# Substitutions in an antibody Fv against an EfeO-type cupredoxin-like protein

The target is an EfeO-type cupredoxin-like domain-containing protein.

Target sequence: MKVNVTLAEYTIVSSETHFHAGMTYYFVVANRGHVVHEFMIMPEKPDGSELPPDLQYKGQLIEIEQIAPGTTMTINYTFSSSAAGRYEIACQMRGHYLAGMKLPIRVTK

Starting Fv, with its heavy chain (HC) and light chain (LC) each numbered sequentially: VH: QVQLVESGGGVVQPGRSLRLSCAASGFTFIFSEMHWVRQAPGKGLEWVAVIVLLGVVPYYADSVKGRFTISRDNSKNTLYLQMNSLRAEDTAVYYCARLTYYTTSGGGYDSIWGQGTMVTVSS VL: DIQMTQSPSTLSASVGDRVTITCRASQSVRKYLAWYQQKPGKAPKLLIYKGSSLASGVPLRFSGSGSGTEFTLTISSLQPDDFATYYCQQLSPNGTFGQGTKVEIK

The two are predicted to dock like this:
């Protein structure tokens, strides 16, 4: 299944936010902003806090780093059945996450 | 021409305040992360603060947290540092800088530094 | 703050020498590390960004390597213009500098 993701300052828009374990998704990630962004899928942090550098990427499922302005990057991904839970699409470039660059998603069986 | 010009330095007594300004020209200020970096006479570089694009998230060195405030006025292409409760150890040349973290919009840049403005905190 | 520790603090070298300066971060900074050269009375000059990318106009004798917590700046054949103080700086999450490495003529 194709998933269209758009990044800008400081927004993330995705065509899908509910994913099923065992399905393969084709993420098409476009940076329509003016600066470099990341595309990450990682465990949701309910308090919205920015983690220390050692912990920023702990438990991540997907990462595309350094997506240049005006470019599009792609990744195929299949969520495992053990990945069911709450996640978020995020950019953790300095200050972007705190500025709101996060989007809650959910993985279910 | 790409330029950063600091102003507002001077001699002040401990416990007083100063506000530094940095006028920017020749680059897209609003999409730049802006830093203050200081250097005490004969000493190394010390990072002070950064403010991200559009001015919404500041970060501070532990040594100045709670005393200094970084801000920007994007309509004036100007960066500020409000320095409160100044101490003798804050004596330094203060540089305004745009530092290269990533290649931003418009390609990769060299770092841009101002000439610095001297702050002296003494009795 | 992430502590950035440079080694050595001072080194004496001759023209033509291979010089290596190391920088250690107290926590991972991934690849977000820059190297600067500074001469007395001048603002710092960027040499390397993102750990290993050479800045525009910097001679090819300069190179950077490493990621995470360990980084090196190498000058393959030291030139007279290279006697200066060198700083590393982490740029994620914030911007702390190492204490500097002075490269002196032997």
């Amino acid at each position: 299944m194709k998933v269209n993701v758009t990044l800008a300052e400081y927004t993330i828009v995705s065509s899908e936010t509910h994913f099923h374990a065992g399905m393969t998704y084709y993420f098409v990630v476009a940076n329509r902003g003016h600066v470099v962004h990341e595309f990450m899928i990682m465990p949701e942090k309910p308090d919205g806090s920015e983690l220390p550098p050692d912990l920023q990427y702990k438990g991540q499922l997907i990462e595309i780093e350094q997506i240049a302005p005006g470019t599009t990057m792609t990744i195929n991904y299949t969520f495992s059945s053990s990945a069911a839970g709450r996640y978020e699409i995020a950019c953790q470039m300095r200050g972007h996450y705190l500025a709101g660059m996060k989007l809650p998603i959910r993985v279910t069986k | 021409q790409v330029q950063l010009v600091e102003s507002g330095g001077g001699v002040v007594q401990p416990g007083r305040s100063l506000r530094l300004s940095c006028a920017a020209s020749g680059f897209t200020f609003i999409f730049s992360e802006m830093h203050w970096v200081r250097q005490a006479p004969g000493k190394g570089l010390e990072w002070v603060a950064v403010i991200v694009l559009l001015g919404v998230v500041p970060y501070y060195a532990d040594s100045v947290k709670g005393r200094f405030t970084i801000s920007r006025d994007n309509s004036k292409n100007t960066l500020y540092l409000q320095m409160n409760s100044l101490r003798a150890e804050d004596t330094a040349v203060y540089y305004c800088a745009r530092l290269t973290y990533y290649t931003t919009s418009g390609g990769g840049y060299d770092s841009i530094w101002g000439q610095g403005t001297m702050v002296t905190v003494s009795s | 703050d992430i502590q950035m520790t440079q080694s050595p603090s001072t080194l004496s070298a001759s023209v033509g020498d291979r010089v290596t300066i190391t920088c250690r971060a107290s926590q991972s900074v991934r690849k977000y590390l820059a190297w600067y050269q500074q001469k007395p009375g001048k603002a710092p000059k960027l040499l390397i960004y993102k750990g290993s990318s050479l800045a525009s106009g910097v001679p090819l004798r300069f190179s950077g390597s490493g990621s995470g917590t360990e980084f090196t700046l190498t000058i393959s054949s030291l030139q007279p213009d290279d006697f200066a103080t060198y700083y590393c700086q982490q740029l994620s999450p914030n911007g702390t500098f190492g204490q500097g490495t002075k490269v002196e003529i032997k």

Every structure and outcome here is a computed view of the interface, and none is a laboratory measurement.

## Mutant 1

HC p.Leu54Tyr replaces a leucine that only grazes target Tyr10, and LC p.Ser28Trp a serine whose backbone hydrogen-bonds to target Asp54. This variant gains predicted affinity and becomes the working design.

The tyrosine brushes Glu9 and Tyr10 (residues without HC or LC are the target's), while the tryptophan trades the hydrogen bond for packing against Asp54. The rings may cover more surface, though neither can be credited alone.

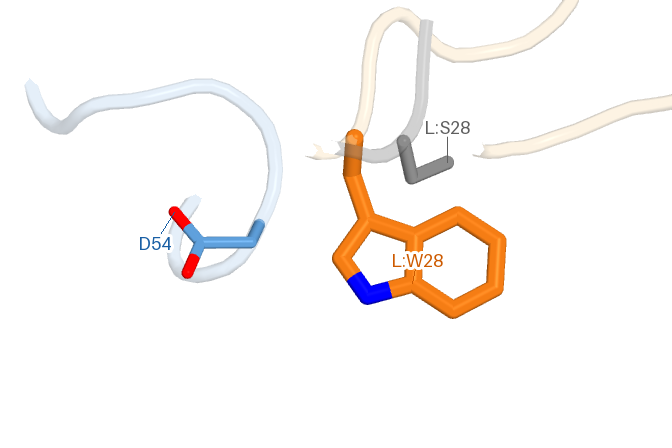
LC p.Ser28Trp beside Asp54, with the old side chain gray, the new one orange and the target blue. The close-ups each come from a single predicted structure, whose polar contacts are dashed; the description keeps to bonds found in a majority of the models.

## Mutant 2

HC p.Tyr101Asn changes a tyrosine that lies against Met93 and Arg94 and hydrogen-bonds to the Arg94 backbone. LC p.Trp28Asn changes the ring on Asp54. What happens to predicted binding is that it drops sharply.

HC Asn101 makes no lasting contact, and LC Asn28 holds Asp54 through a backbone hydrogen bond. Small amides probably cannot replace the aromatic packing.

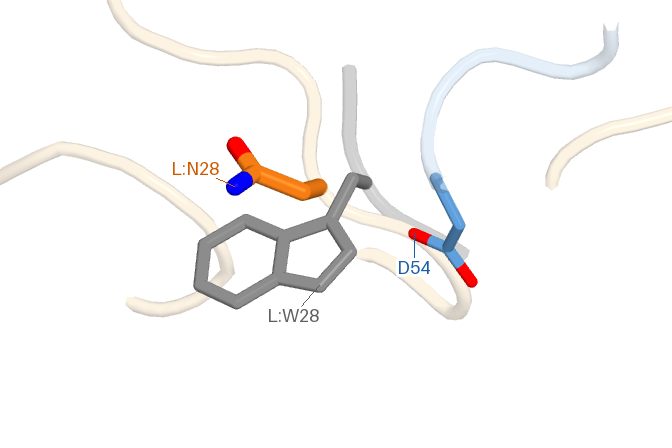
LC p.Trp28Asn beside target Asp54.

## Mutant 3

HC p.Val50Trp, p.Val52Tyr and p.Tyr101Met alter contacts with Arg94, Tyr10 and Met93–Arg94, respectively. LC p.Arg30Ile replaces an arginine that salt-bridges Glu38 and Glu65 and hydrogen-bonds to Tyr57. For this binder, the set severely hinders predicted binding.

No reliable pose emerges, so crowding near Arg94 and lost charge pairing are only plausible explanations.

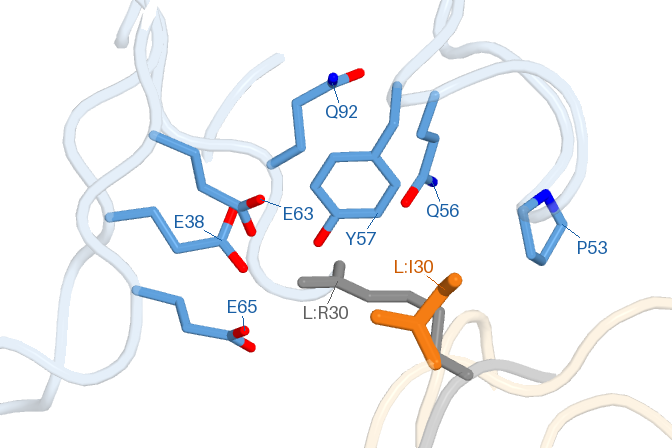
LC p.Arg30Ile, overlaid on the earlier pose, near target Glu38, Tyr57, Glu63 and Glu65.

## Mutant 4

HC p.Glu33Trp replaces a salt-bridge partner of Arg94, and HC p.Thr104Tyr a threonine that just reaches Ala68. The binder with both is predicted to fall far short of the working design.

It cannot be placed on the target with confidence. I suspect the missing carboxylate, since an indole cannot balance the charge of Arg94.

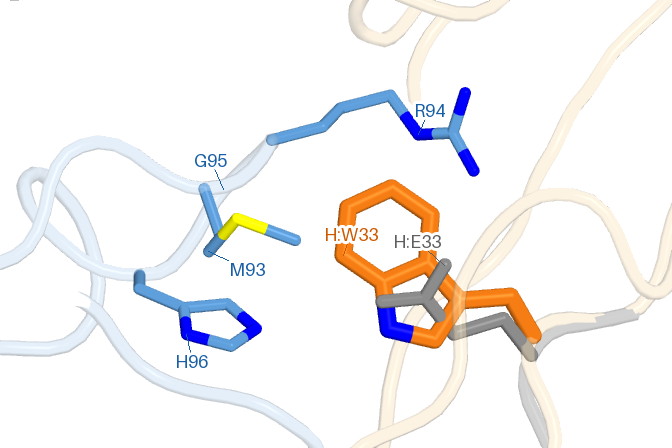
HC p.Glu33Trp, overlaid on the earlier pose, near target Met93 through His96.

## Mutant 5

HC p.Phe31Leu and p.Val56Leu change residues resting on His34 and Tyr10, respectively. HC p.Tyr59Val replaces a tyrosine that lies along Arg94 and hydrogen-bonds to Glu50 and the Gly95 backbone, and HC p.Ser105Leu a serine now without a steady partner. This variant loses a great deal of predicted affinity.

Its pose is uncertain. Valine has neither the reach nor the hydroxyl of HC Tyr59, which may account for part of the loss.

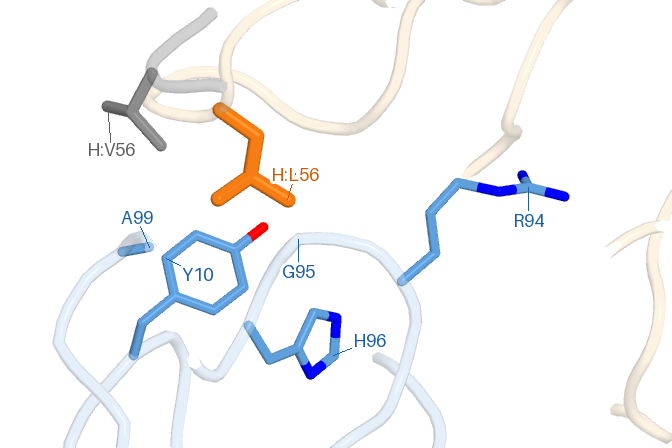
HC p.Val56Leu near target Tyr10, Arg94, Gly95 and Ala99.

## Mutant 6

HC p.Leu53Tyr changes a leucine nestled against Glu9, Tyr10 and Val35, and HC p.Ser105Ile the unengaged serine. Predicted binding goes down steeply.

HC Tyr53 keeps the backbone hydrogen bond to Tyr10 but loses the packing, perhaps because its ring is too large to settle against Val35. HC Ile105 picks up His34 and Pro69, so new contacts alone do not guarantee a better design.

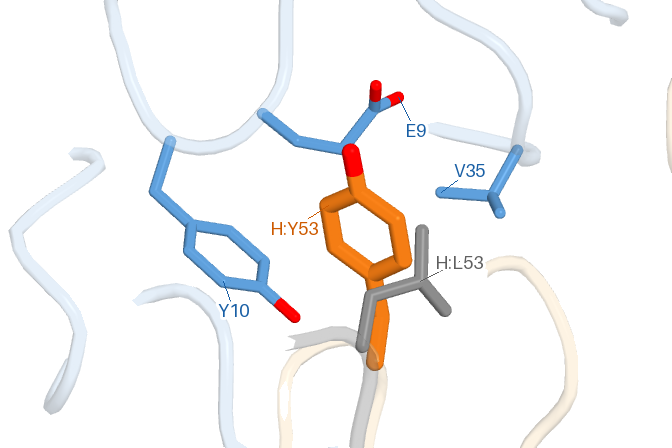
HC p.Leu53Tyr beside target Glu9, Tyr10 and Val35.

## Mutant 7

HC p.Thr103Ser, LC p.Gln27Glu and LC p.Ser92Gly alter glancing contacts with Val36 and Gln66, Pro52 and Pro53, and Arg94, respectively. LC p.Tyr32Asn replaces a tyrosine that touches Met93 and hydrogen-bonds to Gln66. Together they strongly hinder modelled binding.

LC Gly92 makes a backbone hydrogen bond to Arg94, but LC Asn32 disengages and LC Glu27 sits close to Asp54. Repulsion between those acids and loss of the ring probably both contribute.

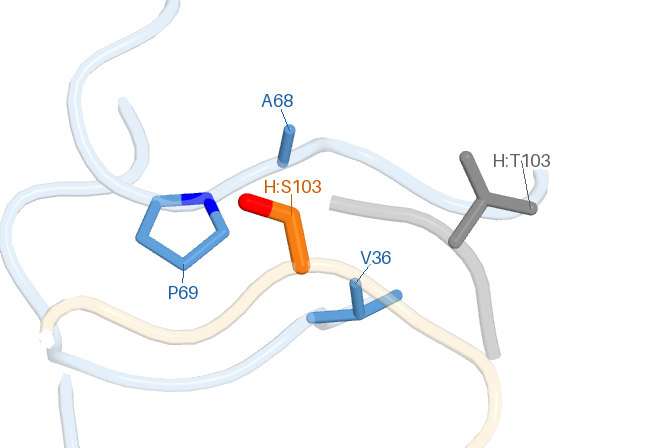
HC p.Thr103Ser near target Val36, Ala68 and Pro69, with the old binder overlaid on the new pose.

## Mutant 8

HC p.Glu33Thr and LC p.Asn94Glu both change partners of target Arg94, the first salt-bridged to it and the second hydrogen-bonded through its backbone. This binder is predicted to underperform the working design by a wide margin.

There is no trustworthy pose to inspect. An acid at LC position 94 apparently cannot stand in for HC Glu33, suggesting that placement of the charge matters.

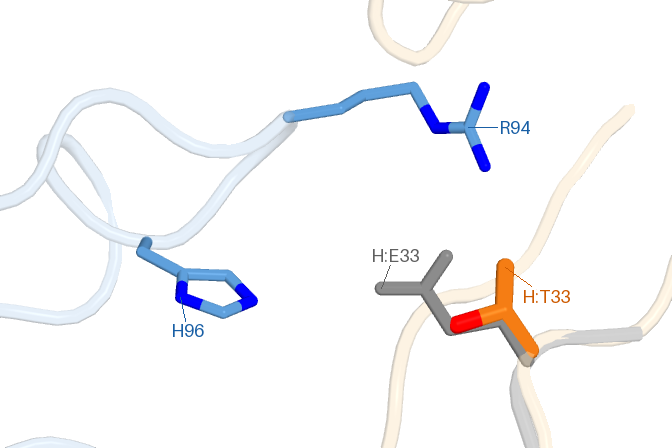
HC p.Glu33Thr, overlaid on the earlier pose, beside target Arg94 and His96.

## Mutant 9

HC p.Phe31Val and p.Val50Asn change residues touching His34 and Arg94, respectively. LC p.Lys31Phe replaces a lysine paired with Glu65, and LC p.Tyr32Phe the tyrosine at Gln66 and Met93. The variant suffers a large loss of predicted affinity.

Its placement is unresolved. Phenylalanine can supply neither the salt bridge nor the hydroxyl of these LC residues, which is one possible cause.

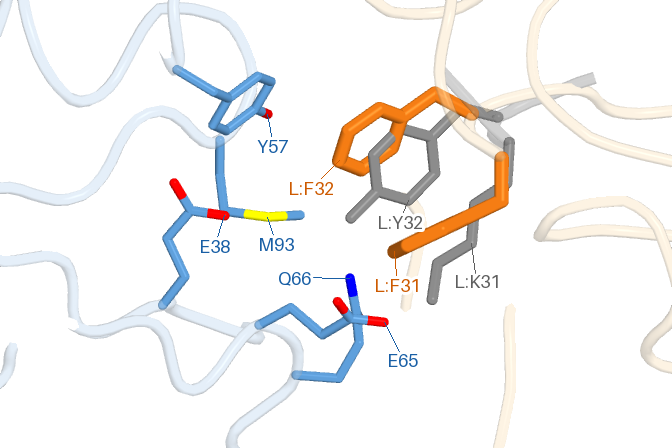
LC p.Tyr32Phe and p.Lys31Phe near target Glu65, Gln66 and Met93.

## Mutant 10

HC p.Tyr59Asp and p.Tyr101Asp replace rings lying against Arg94. LC p.Arg30His changes the partner of Glu38, Glu65 and Tyr57, and LC p.Lys50Thr a lysine hydrogen-bonded to Gln66. What happens to computed binding is that it falls a long way.

No dependable complex is predicted. Acids might seem suited to Arg94, but these come at the likely cost of its aromatic packing, and histidine is a weak substitute for a cation facing glutamates.

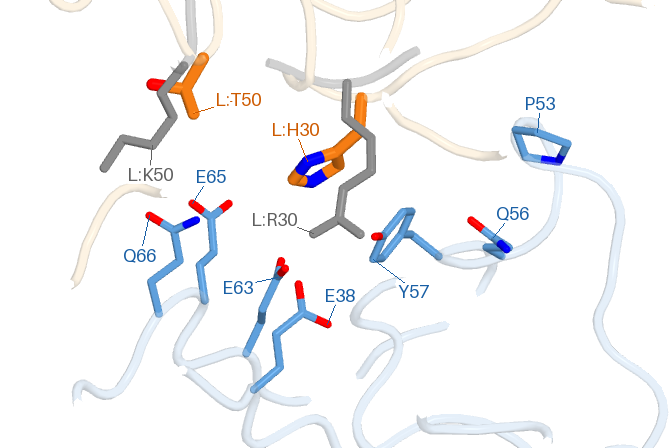
LC p.Arg30His and p.Lys50Thr near target Glu38, Tyr57, Glu65 and Gln66.

## Mutant 11

HC p.Val50Tyr changes the valine against Arg94, and HC p.Thr103Met a threonine skimming Val36 and Gln66. For this binder, the pair greatly hinders predicted binding.

The pose is again uncertain. Tryptophan, asparagine and tyrosine at HC position 50 all appear in poor mutants, so a small nonpolar residue may fit best, though none is tested alone.

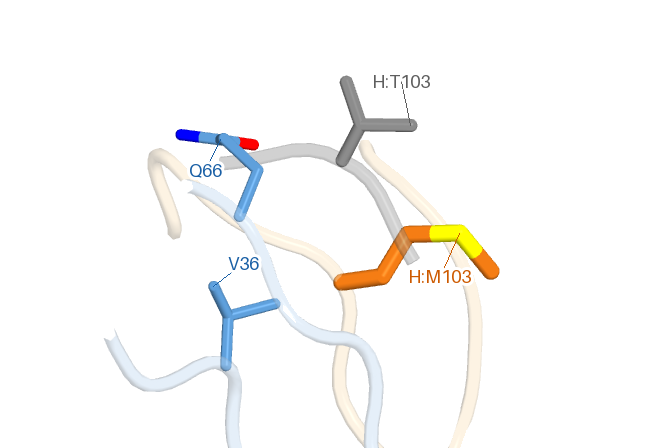
HC p.Thr103Met, overlaid on the earlier pose, near target Val36 and Gln66.

## Mutant 12

HC p.Leu53Pro replaces the leucine against Glu9, Tyr10 and Val35, and HC p.Ser105Ala the serine with no stable contact. The binder with both is predicted to outbind the working design, and takes its place.

HC Pro53 retains Val35 and the backbone hydrogen bond to Tyr10, while HC Ala105 stays unengaged. Next to the proline, HC Tyr54 now hydrogen-bonds to Glu9 and settles against Tyr10. Proline may fix the loop in a shape that presents this tyrosine well, although the alanine could contribute indirectly.

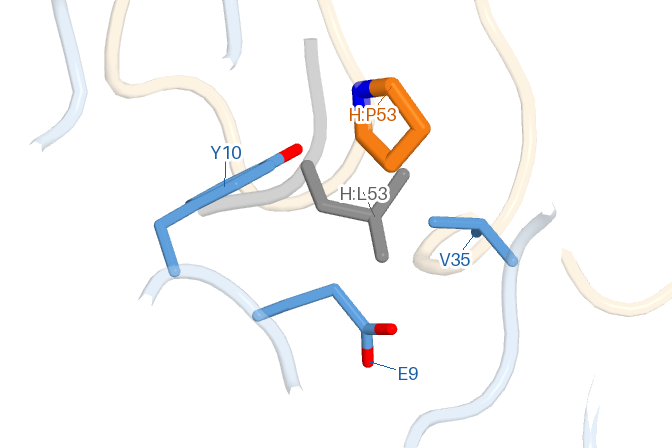
HC p.Leu53Pro beside target Glu9, Tyr10 and Val35.

## Mutant 13

HC p.Tyr54Leu reverts the tyrosine that touches Tyr10 and hydrogen-bonds to Glu9 and His34. HC p.Val57Arg replaces a valine seated on Gly95, Leu98 and Ala99. This variant loses much of its predicted affinity.

HC Leu54 keeps only packing against Glu9, and HC Arg57 no longer engages Ala99. The lost hydrogen bonds and a charge on a nonpolar patch are both likely costs.

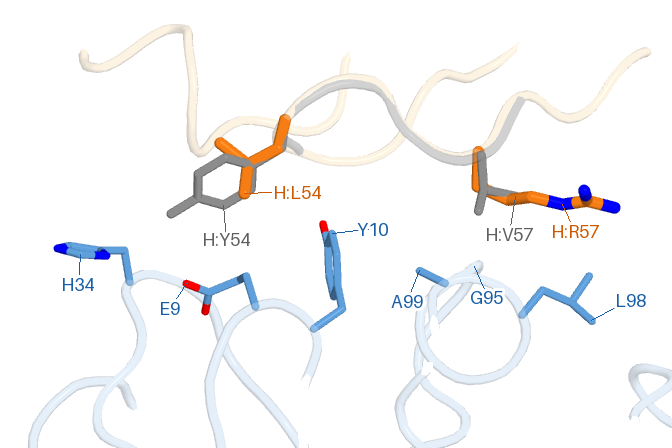
HC p.Val57Arg and p.Tyr54Leu with target Glu9, Tyr10, His34, Gly95, Leu98 and Ala99.

## Mutant 14

HC p.Tyr54Arg changes the same tyrosine at Glu9, Tyr10 and His34. LC p.Arg30Val replaces the arginine on Tyr57, now paired with Glu38, Glu63 and Glu65. Expected binding goes down sharply.

HC Arg54 hydrogen-bonds to the Glu9 backbone without forming a salt bridge. LC Val30 touches target Pro53 and Tyr57 but offers the glutamates nothing. Lost ring packing and lost charge pairing probably outweigh what remains.

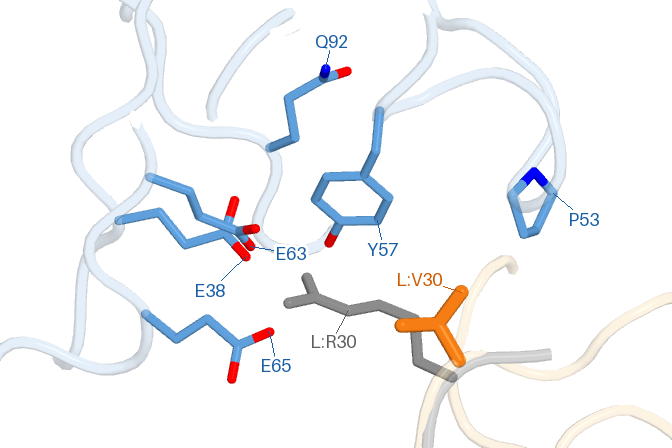
LC p.Arg30Val near target Glu38, Pro53, Tyr57, Glu63 and Glu65.

## Mutant 15

HC p.Phe31Tyr changes the ring on His34, and HC p.Val52Ile a valine just reaching Tyr10, Arg94 and Gly95. LC p.Leu91Asp replaces a leucine whose backbone hydrogen-bonds to Arg94, and LC p.Pro93Ser a proline against target Pro53. For this binder, the set helps predicted binding, and all four substitutions enter the working design.

HC Tyr31 adds a hydrogen bond to His34, HC Ile52 packs where valine only brushed, and LC Asp91 salt-bridges Arg94. LC Ser93 makes only light contact, while HC Val50 loses its packing on Arg94 and HC Tyr101 gives up Met93 and its hydrogen bond. Better filling and charge pairing plausibly outweigh those losses, but the contributions cannot be separated.

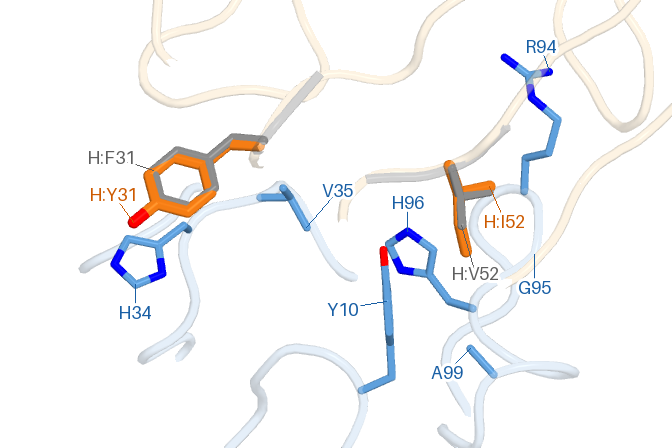
HC p.Val52Ile and p.Phe31Tyr near target Tyr10, His34, Arg94 and Gly95.

## Mutant 16

HC p.Pro53Leu and LC p.Trp28Ser restore starting residues where proline meets Tyr10 and Val35 and tryptophan meets Asp54. This binder is predicted to underperform the working design badly.

HC Leu53 packs against Glu9 and Val35, yet HC Tyr54 loses its hydrogen bond to Glu9, and LC Ser28 merely grazes target Pro53. This fits a loop-shaping role for proline, although losing the tryptophan may matter as much.

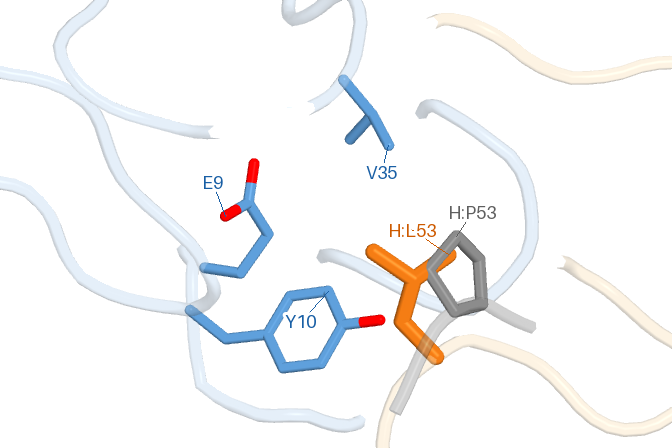
HC p.Pro53Leu beside target Glu9, Tyr10 and Val35.

## Mutant 17

HC p.Ile52Arg replaces the isoleucine against Tyr10, Arg94 and Gly95, and LC p.Asp91Arg the aspartate paired with Arg94. The variant loses predicted affinity heavily.

No convincing pose is found. Both substitutions put positive charge where target Arg94 sat, so repulsion is a likely cause.

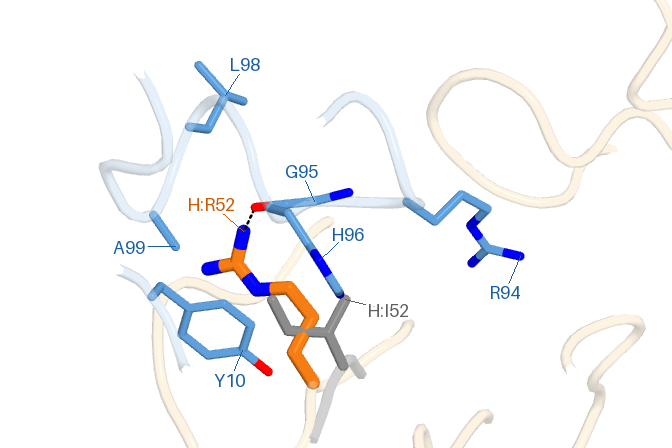
HC p.Ile52Arg near target Tyr10, Arg94, Gly95 and His96.

## The final design and what the target wants

The best design is mutant 15, predicted to bind far better than the starting Fv. It carries HC p.Phe31Tyr, p.Val52Ile, p.Leu53Pro, p.Leu54Tyr and p.Ser105Ala, with LC p.Ser28Trp, p.Leu91Asp and p.Pro93Ser.

Final sequence: VH: QVQLVESGGGVVQPGRSLRLSCAASGFTFIYSEMHWVRQAPGKGLEWVAVIIPYGVVPYYADSVKGRFTISRDNSKNTLYLQMNSLRAEDTAVYYCARLTYYTTAGGGYDSIWGQGTMVTVSS VL: DIQMTQSPSTLSASVGDRVTITCRASQWVRKYLAWYQQKPGKAPKLLIYKGSSLASGVPLRFSGSGSGTEFTLTISSLQPDDFATYYCQQDSSNGTFGQGTKVEIK

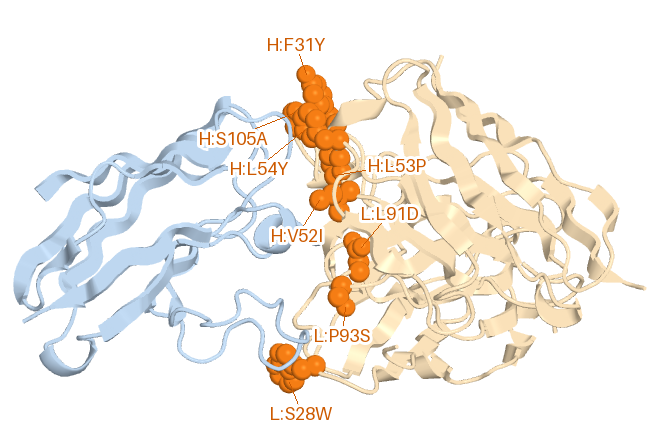
The final complex, with the target pale blue, the binder pale orange and side chains that differ from the start as orange spheres.

Because every mutant combines substitutions, preferences at single positions remain inferences. The predictions favor a binder built around target Arg94, with acids at HC 33 and LC 91 to meet its charge and HC Ile52 and HC Tyr59 packed alongside. Small nonpolar residues at HC 56 and HC 57 suit Tyr10 and the Gly95, Leu98 and Ala99 patch.

At Glu9, Tyr10 and His34, they favor tyrosines at HC 31 and HC 54 that both pack and hydrogen-bond, supported by HC Pro53. The acidic surface around Glu63 and Glu65 is matched by LC Arg30, LC Lys31 and the hydrogen-bonding LC Tyr32, with LC Trp28 covering Asp54.

The predictions disfavor designs that put positive charge beside Arg94, an acid beside Asp54, or bulky rings at HC 33, HC 50 or HC 53, as well as those that strip away the salt bridges or exchange interface tyrosines for smaller side chains.